# Reading a Greasy Groove: Nanobody Substitutions Against a YmaF Family Protein

How does a binder hold a surface that is partly oily strand and partly polar loop? The target, a YmaF family protein from Eubacteriales, poses that problem here. Its strands offer apolar side chains that want to be covered, while its loops offer small residues and backbone groups that want hydrogen-bonding partners. A lysine beside the apolar patch adds positive charge. The binder is a nanobody, numbered sequentially along the chain shown. Structures and outcomes alike are computed, not measured, and may be mistaken.

Target sequence: MYTKPYDCRKQKHVHEITGSTKIFNECDDCHNHRFCTVSGEAIYTNDKRDHFHEVKFHTDFSDEHFHEFCGKTSGAINVGNGKHVHFLKDFTEEEDGHKHEFQVATVIESPIDFKKH

Starting nanobody sequence: QVQLVESGGGLAQAGGSLRLSCAASGRTSDVILWAWFRQPPGKEREFVAAGLWDMSITYYADSVKGRFTISRDNAKNTVYLQMNSLKPEDTAVYYCAAYTFDYYDDGNYYVYWGQGTQVTVSS

In the starting model, the binder's I32, W53 and F101 cover the target's F87. Its L52 sits on A105, Y59 on V79 and V85, and Y99 on I77. The framework adds F47 on V79 and G80, with Y60 and D62 hydrogen-bonding to N81.

## F101H

F101, in the binder's CDR3, packs against the target's S74 and F87. Histidine keeps a ring but makes it smaller and more polar. Is the F101H variant expected to keep, gain or lose binding?

It is likely to lose binding, and by a wide margin. The model no longer settles on a clear arrangement, so there are no new contacts to read. Histidine probably pays more to leave water for an apolar site. The starting design remains the best so far.

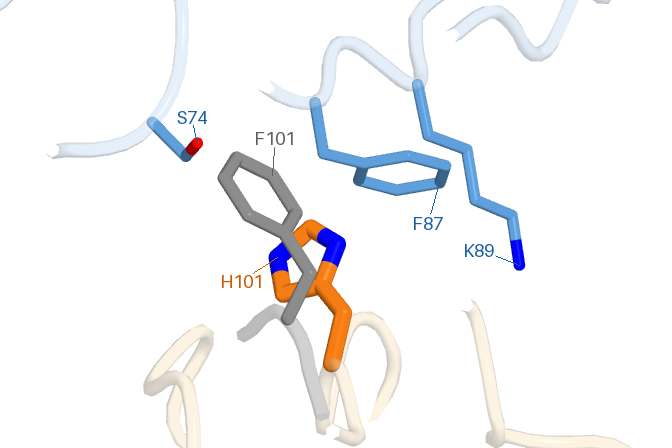
The F101H substitution beside the target's S74, F87 and K89, with the old side chain gray, the new one orange and the target's residues blue. These views use one predicted model apiece and draw its polar contacts as dashes; only those that persist from model to model count as bonds in the text.

## L52N + W53Y + G107S

Two CDR2 residues and one in CDR3 change together. L52 packs on the target's A105, W53 spans F87, Q103 and V104, and G107 pairs backbone to backbone with G75. Do these substitutions favour or disfavour binding?

They are predicted to disfavour it strongly, with no reliable pose. Swapping leucine for polar asparagine probably weakens the apolar contact, but three joint changes cannot be ranked. The best design so far is unchanged.

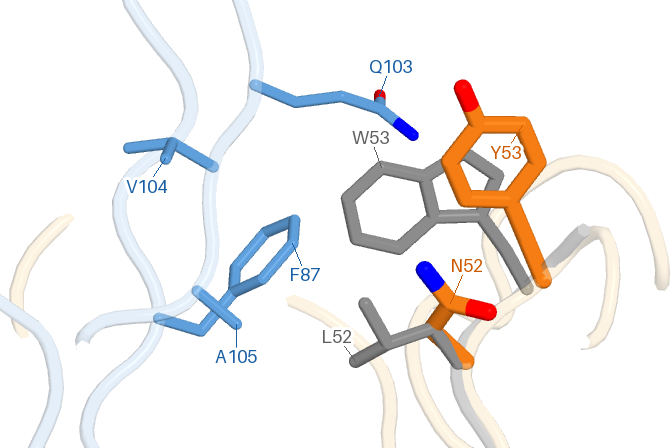
L52N and W53Y laid onto the earlier design's pose, near the target's F87, Q103, V104 and A105.

## W53T + Y109W

W53 again covers the target's F87, Q103 and V104. Y109, in CDR3, packs on A76 and I77, and its side chain hydrogen-bonds to the backbone of A76. How would this pair affect the bound state?

The bound state is predicted to be greatly destabilised, and its contacts cannot be resolved. Threonine is probably too small to replace tryptophan's broad surface; the share due to Y109W is unknown. The starting design still leads.

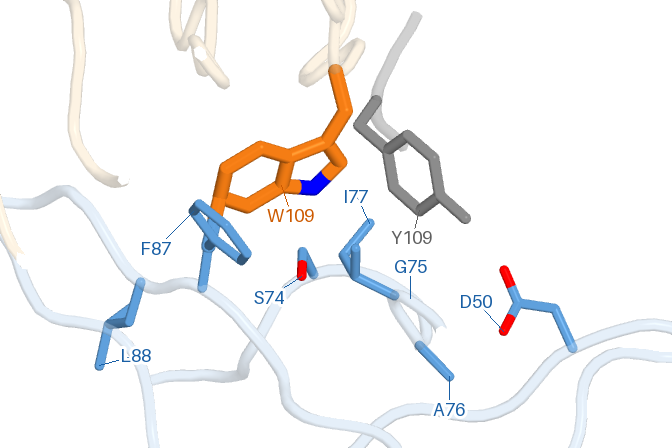
The Y109W substitution among the target's D50, S74, G75, A76, I77, F87 and L88.

## I32L + Y59R + Y103E

I32 in CDR1 packs on the target's F87, and Y59 in CDR2 lies on V79 and V85. Y103 in CDR3 only grazes K89. Would you expect this variant to keep, gain or lose binding?

A large loss is expected, again without a dependable pose. Arginine's charge is probably a poor match for the two valines, though the trio does not isolate it. The best design so far is kept.

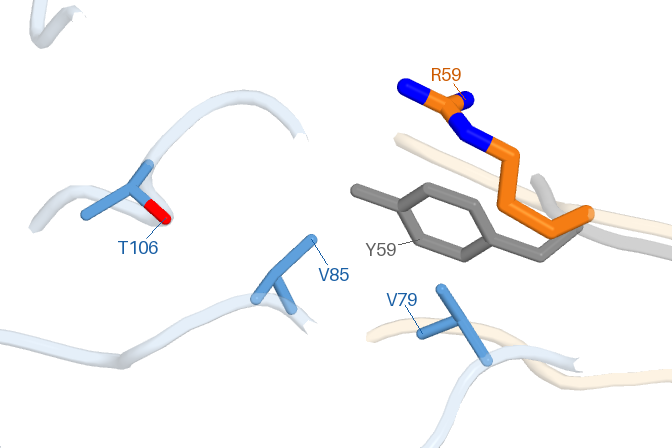
The Y59R substitution near the target's V79, V85 and T106.

## D106Q + N108D

Both residues lie in CDR3. D106 makes slight contact with the target's K72, and N108 has no steady partner. One substitution removes a negative charge and the other adds one. Is binding favoured or disfavoured?

It is predicted to be favoured, and this variant becomes the best design so far. Q106 still only grazes K72, while D108's side chain now hydrogen-bonds to the backbone of G75. That new bond may help, despite D108 sitting near the like-charged D50 of the target. The two substitutions' shares remain unseparated.

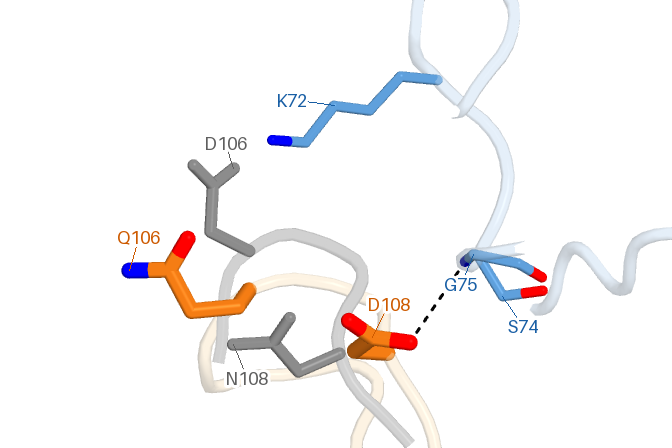
D106Q and N108D near the target's K72, S74 and G75.

## W53S + G107N

In this new best design, W53 packs on the target's Q103 and V104, while G107 lightly touches T73 and S74. What happens to the bound state when both change?

It is predicted to be severely destabilised, with no trustworthy contacts. Serine offers little apolar surface in tryptophan's place, a plausible cause, though G107N may contribute. The variant is not carried forward.

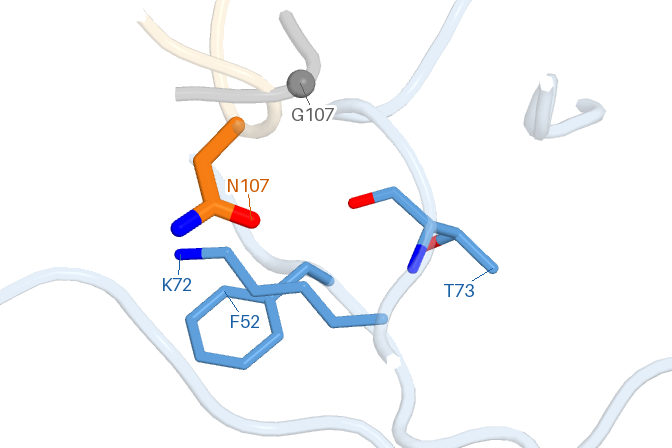
G107N laid onto the earlier design's pose, near the target's F52, K72 and T73.

## Y59L + F101L + Y103R

Y59 covers the target's V79 and V85, F101 now packs on K89, and Y103 brushes K89. Leucine is apolar but not aromatic; arginine brings positive charge towards a lysine. Keep, gain or lose?

The variant is likely to lose binding heavily, and the model finds no stable arrangement. Losing two aromatic rings may matter, but the combination hides which change does the harm. The best design so far stays in place.

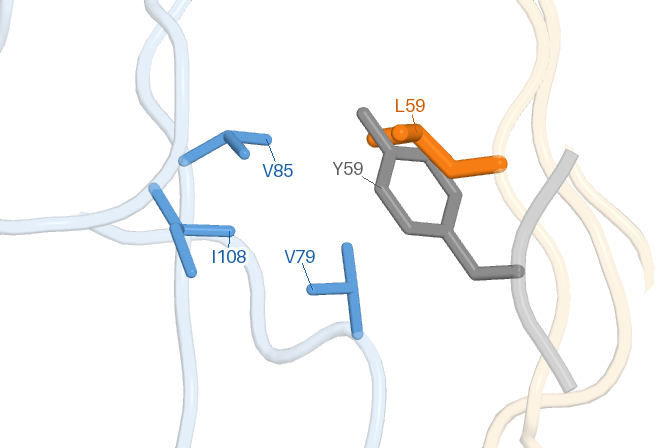
The Y59L substitution near the target's V79, V85 and I108.

## Y109I

Y109 packs on the target's G75 and I77, and its side chain hydrogen-bonds to the backbone of A76. Isoleucine keeps apolar bulk but cannot make that bond. Does the substitution favour binding?

Yes, according to the prediction, and the variant becomes the best design so far. I109 packs on S74 and I77. D108 loses its hydrogen bond to G75's backbone but is also no longer close to D50. The contacts do not clearly explain the gain.

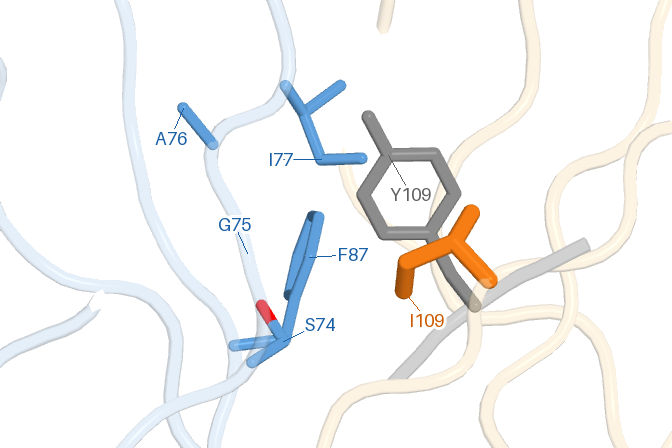
The Y109I substitution among the target's S74, G75, A76, I77 and F87.

## F101W

F101 now packs on the target's S74, L88 and K89. Tryptophan is larger and still aromatic. How might it change the bound state?

The bound state is predicted to be essentially unaltered. W101 covers F87, L88 and K89, but Y103 gives up its packing on F91. These exchanges may roughly balance. The best design so far therefore keeps F101.

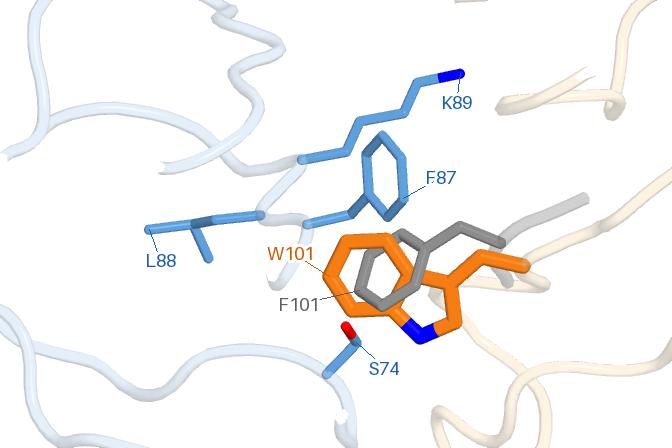
The F101W substitution beside the target's S74, F87, L88 and K89.

## L52N + W53Y

Here the CDR2 pair is tried without a change at G107. L52 packs on the target's F87 and A105, and W53 on F87, Q103 and V104. Should binding be kept, gained or lost?

It is likely to be lost, by a large margin and with no clear pose. So the pair alone is enough to do the damage, probably by making an apolar patch more polar. The best design so far stands.

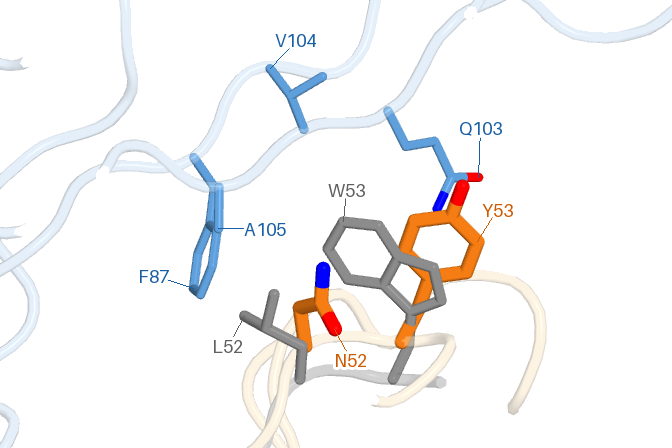
L52N and W53Y near the target's F87, Q103, V104 and A105.

## L52K + Y59T + F101H

L52 touches the target's F87 and A105, Y59 covers V79 and V85, and F101 packs on S74, L88 and K89. All three replacements are more polar or charged. Do they favour binding?

They are predicted to disfavour it strongly, leaving no resolvable interface. F101H alone was already damaging in the starting design, so this result says little about the other two. Nothing is carried forward.

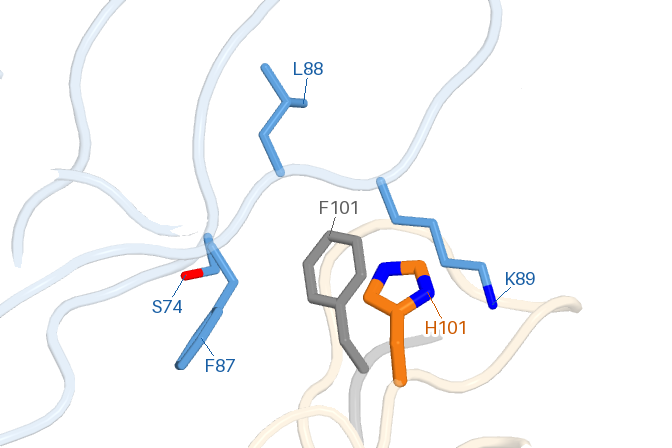
F101H laid onto the earlier design's pose, near the target's S74, F87, L88 and K89.

## T100V + F101W + I109Y

T100 has no steady target contact. F101 packs on S74, L88 and K89, and I109 on S74 and I77. This variant restores tyrosine at 109 while changing two other CDR3 positions. What becomes of the bound state?

It is predicted to be stabilised, giving a new best design so far. W101 reaches the target's F87, L88 and K89; Y109 packs on S74, G75 and I77 and regains its bond to A76's backbone. Y103 gains a hydrogen bond to K89, and D108 recovers its bond to G75's backbone, while L33 and Y103 lose packing on F87 and F91. The added polar bonds may explain the gain. F101W alone was neutral, so the benefit seems to depend on the other changes or the combination.

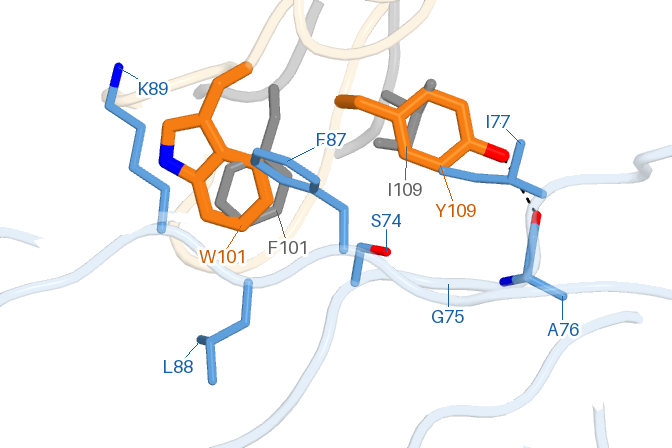
F101W and I109Y among the target's S74, G75, A76, I77, F87, L88 and K89.

## L52N + W53Y + Y109F

The CDR2 pair returns, now with Y109F. L52 packs on the target's A105, W53 on F87, Q103 and V104, and Y109 on S74, G75 and I77 while bonding to A76's backbone. Is this variant expected to keep, gain or lose binding?

A large loss is expected, with no settled pose. The pair was harmful by itself, so Y109F cannot be judged, although phenylalanine lacks the hydroxyl needed for tyrosine's bond. The best design so far is retained.

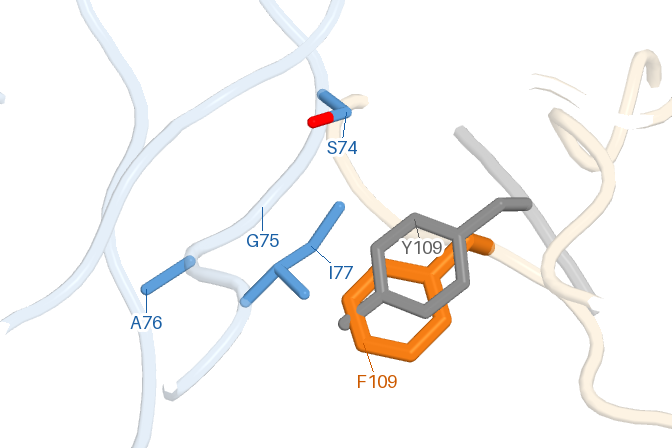
The Y109F substitution near the target's S74, G75, A76 and I77.

## S56R + Y103G + Y104H

S56 and Y104 have no steady target contact, but Y103 packs on and hydrogen-bonds to K89. Glycine removes that side chain altogether. Is binding favoured or disfavoured?

Neither: the prediction is about level. None of the three new residues makes a steady contact, so Y103's visible bond seems dispensable in this setting. The best design so far does not change.

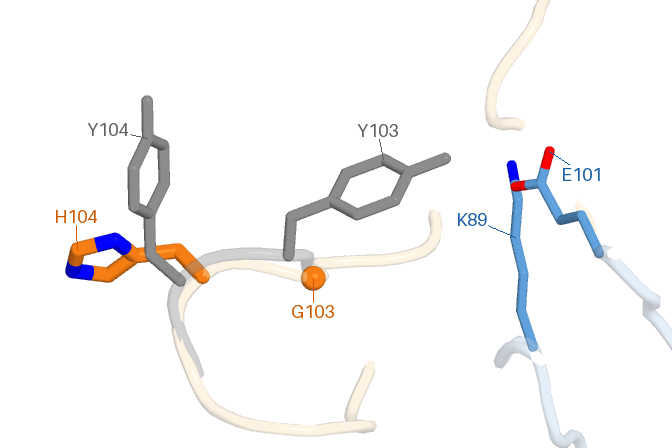
Y103G and Y104H near the target's K89 and E101.

## W53Y + W101F + G107S

W53 packs on the target's F87, Q103 and V104, W101 on F87, L88 and K89, and G107 pairs with S74 backbone to backbone. How does the combined change affect the bound state?

It is predicted to be strongly destabilised, this time with contacts to inspect. Y53 bonds to and packs on Q103 only, F101 packs on K89 only, and S107 touches K72 and pairs with G75's backbone. The bonds from Y103 to K89 and from D108 to G75 vanish. Reduced aromatic cover of F87 is a likely factor, with no single culprit. The variant is set aside.

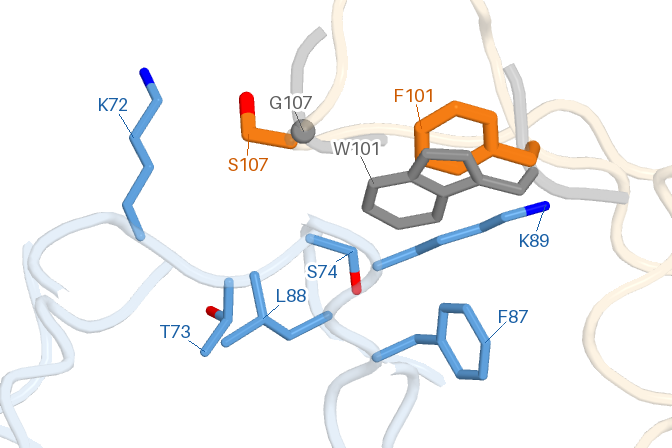
W101F and G107S among the target's K72, T73, S74, F87, L88 and K89.

## D30S + W53Y + W101F

D30, in CDR1, forms a salt bridge with the target's K89. W53 covers F87, Q103 and V104, and W101 covers F87, L88 and K89. Would this variant keep, gain or lose binding?

It is likely to lose a great deal, and no pose can be relied on. Serine cannot replace aspartate's charge opposite lysine, but the two aromatic changes blur the cause. The best design so far holds.

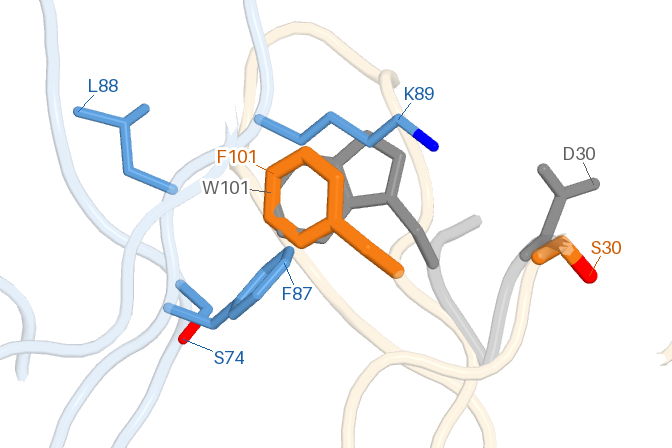
W101F and D30S laid onto the earlier design's pose, near the target's S74, F87, L88 and K89.

## S56R + Y104H

Neither S56 nor Y104 has a steady partner on the target. Do their replacements favour or disfavour binding?

They are predicted to do neither. R56 and H104 also lack steady contacts, which fits the level result. The best design so far remains as it was.

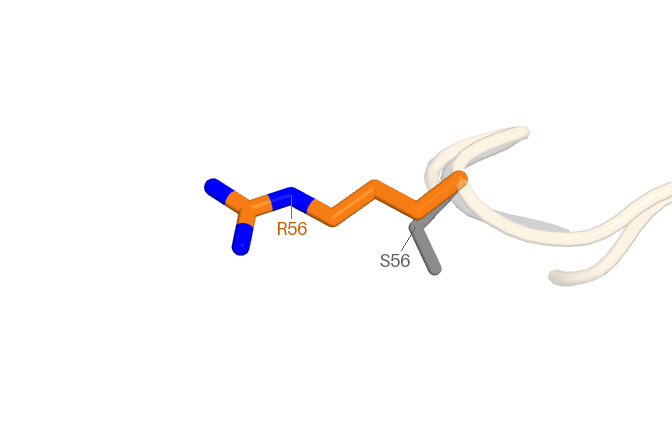
The S56R substitution, with no target residue close enough to be drawn.

## L33G + G107S

L33, in CDR1, lightly touches the target's I77, while G107 pairs with S74 through the backbone. What would these two small-looking changes do to the bound state?

They are predicted to destabilise it severely, without a clear pose. L33G removes an apolar side chain, which may matter more than its slight contact suggests, but G107S is not separated from it. The variant is not adopted.

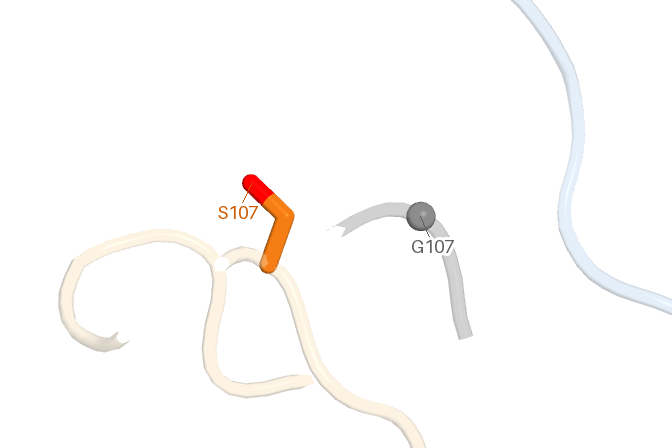
G107S laid onto the earlier design's pose, with no target residue close enough to be drawn.

The overall best is thus the T100V + F101W + I109Y variant. Relative to the start, it carries T100V, F101W, D106Q and N108D, with the original Y109. It is predicted to be far better than the starting design.

Final nanobody sequence: QVQLVESGGGLAQAGGSLRLSCAASGRTSDVILWAWFRQPPGKEREFVAAGLWDMSITYYADSVKGRFTISRDNAKNTVYLQMNSLKPEDTAVYYCAAYVWDYYDQGDYYVYWGQGTQVTVSS

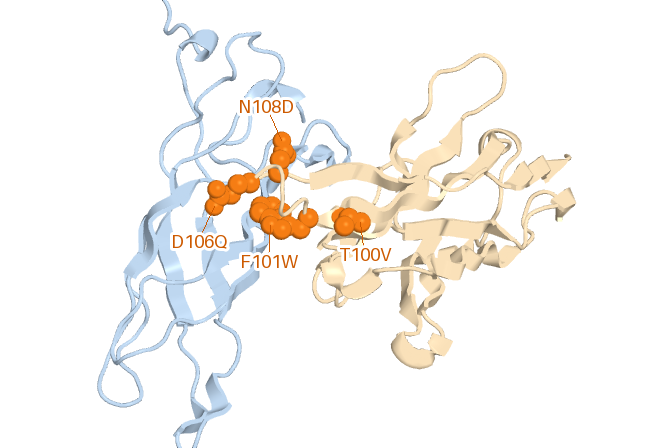
The whole final complex, with the target pale blue, the binder pale orange and the side chains that differ from the start as orange spheres.

## What this target wants from a binder

The predictions favour broad apolar cover over the target's F87 and its neighbours. Position 101 wants a large aromatic: phenylalanine and tryptophan both serve, while histidine alone is costly. Tryptophan at 53 looks valuable, since every variant that replaces it fares far worse, though always alongside other changes. Leucine at 52 fits the same apolar picture, and the L52N + W53Y pair is damaging by itself. Tyrosine at 59 suits the two valines, but its replacements were never tested alone.

Around that core, polar groups need matching partners. D108 can bond to G75's backbone, and D30 can pair with K89, though neither contribution is isolated. Position 109 depends on its surroundings: isoleucine helps in one design, and tyrosine returns in a later, better one. Glycine at 107 is prudent to keep, because its replacements appear only in losing combinations. The framework contacts at F47, Y60 and D62 were never varied.

Positions 56 and 104 tolerate change, and even Y103's contact with K89 seems expendable. The main thing to avoid is trading apolar cover in the centre for small, polar or charged side chains. A visible contact is a clue to importance, not proof of it.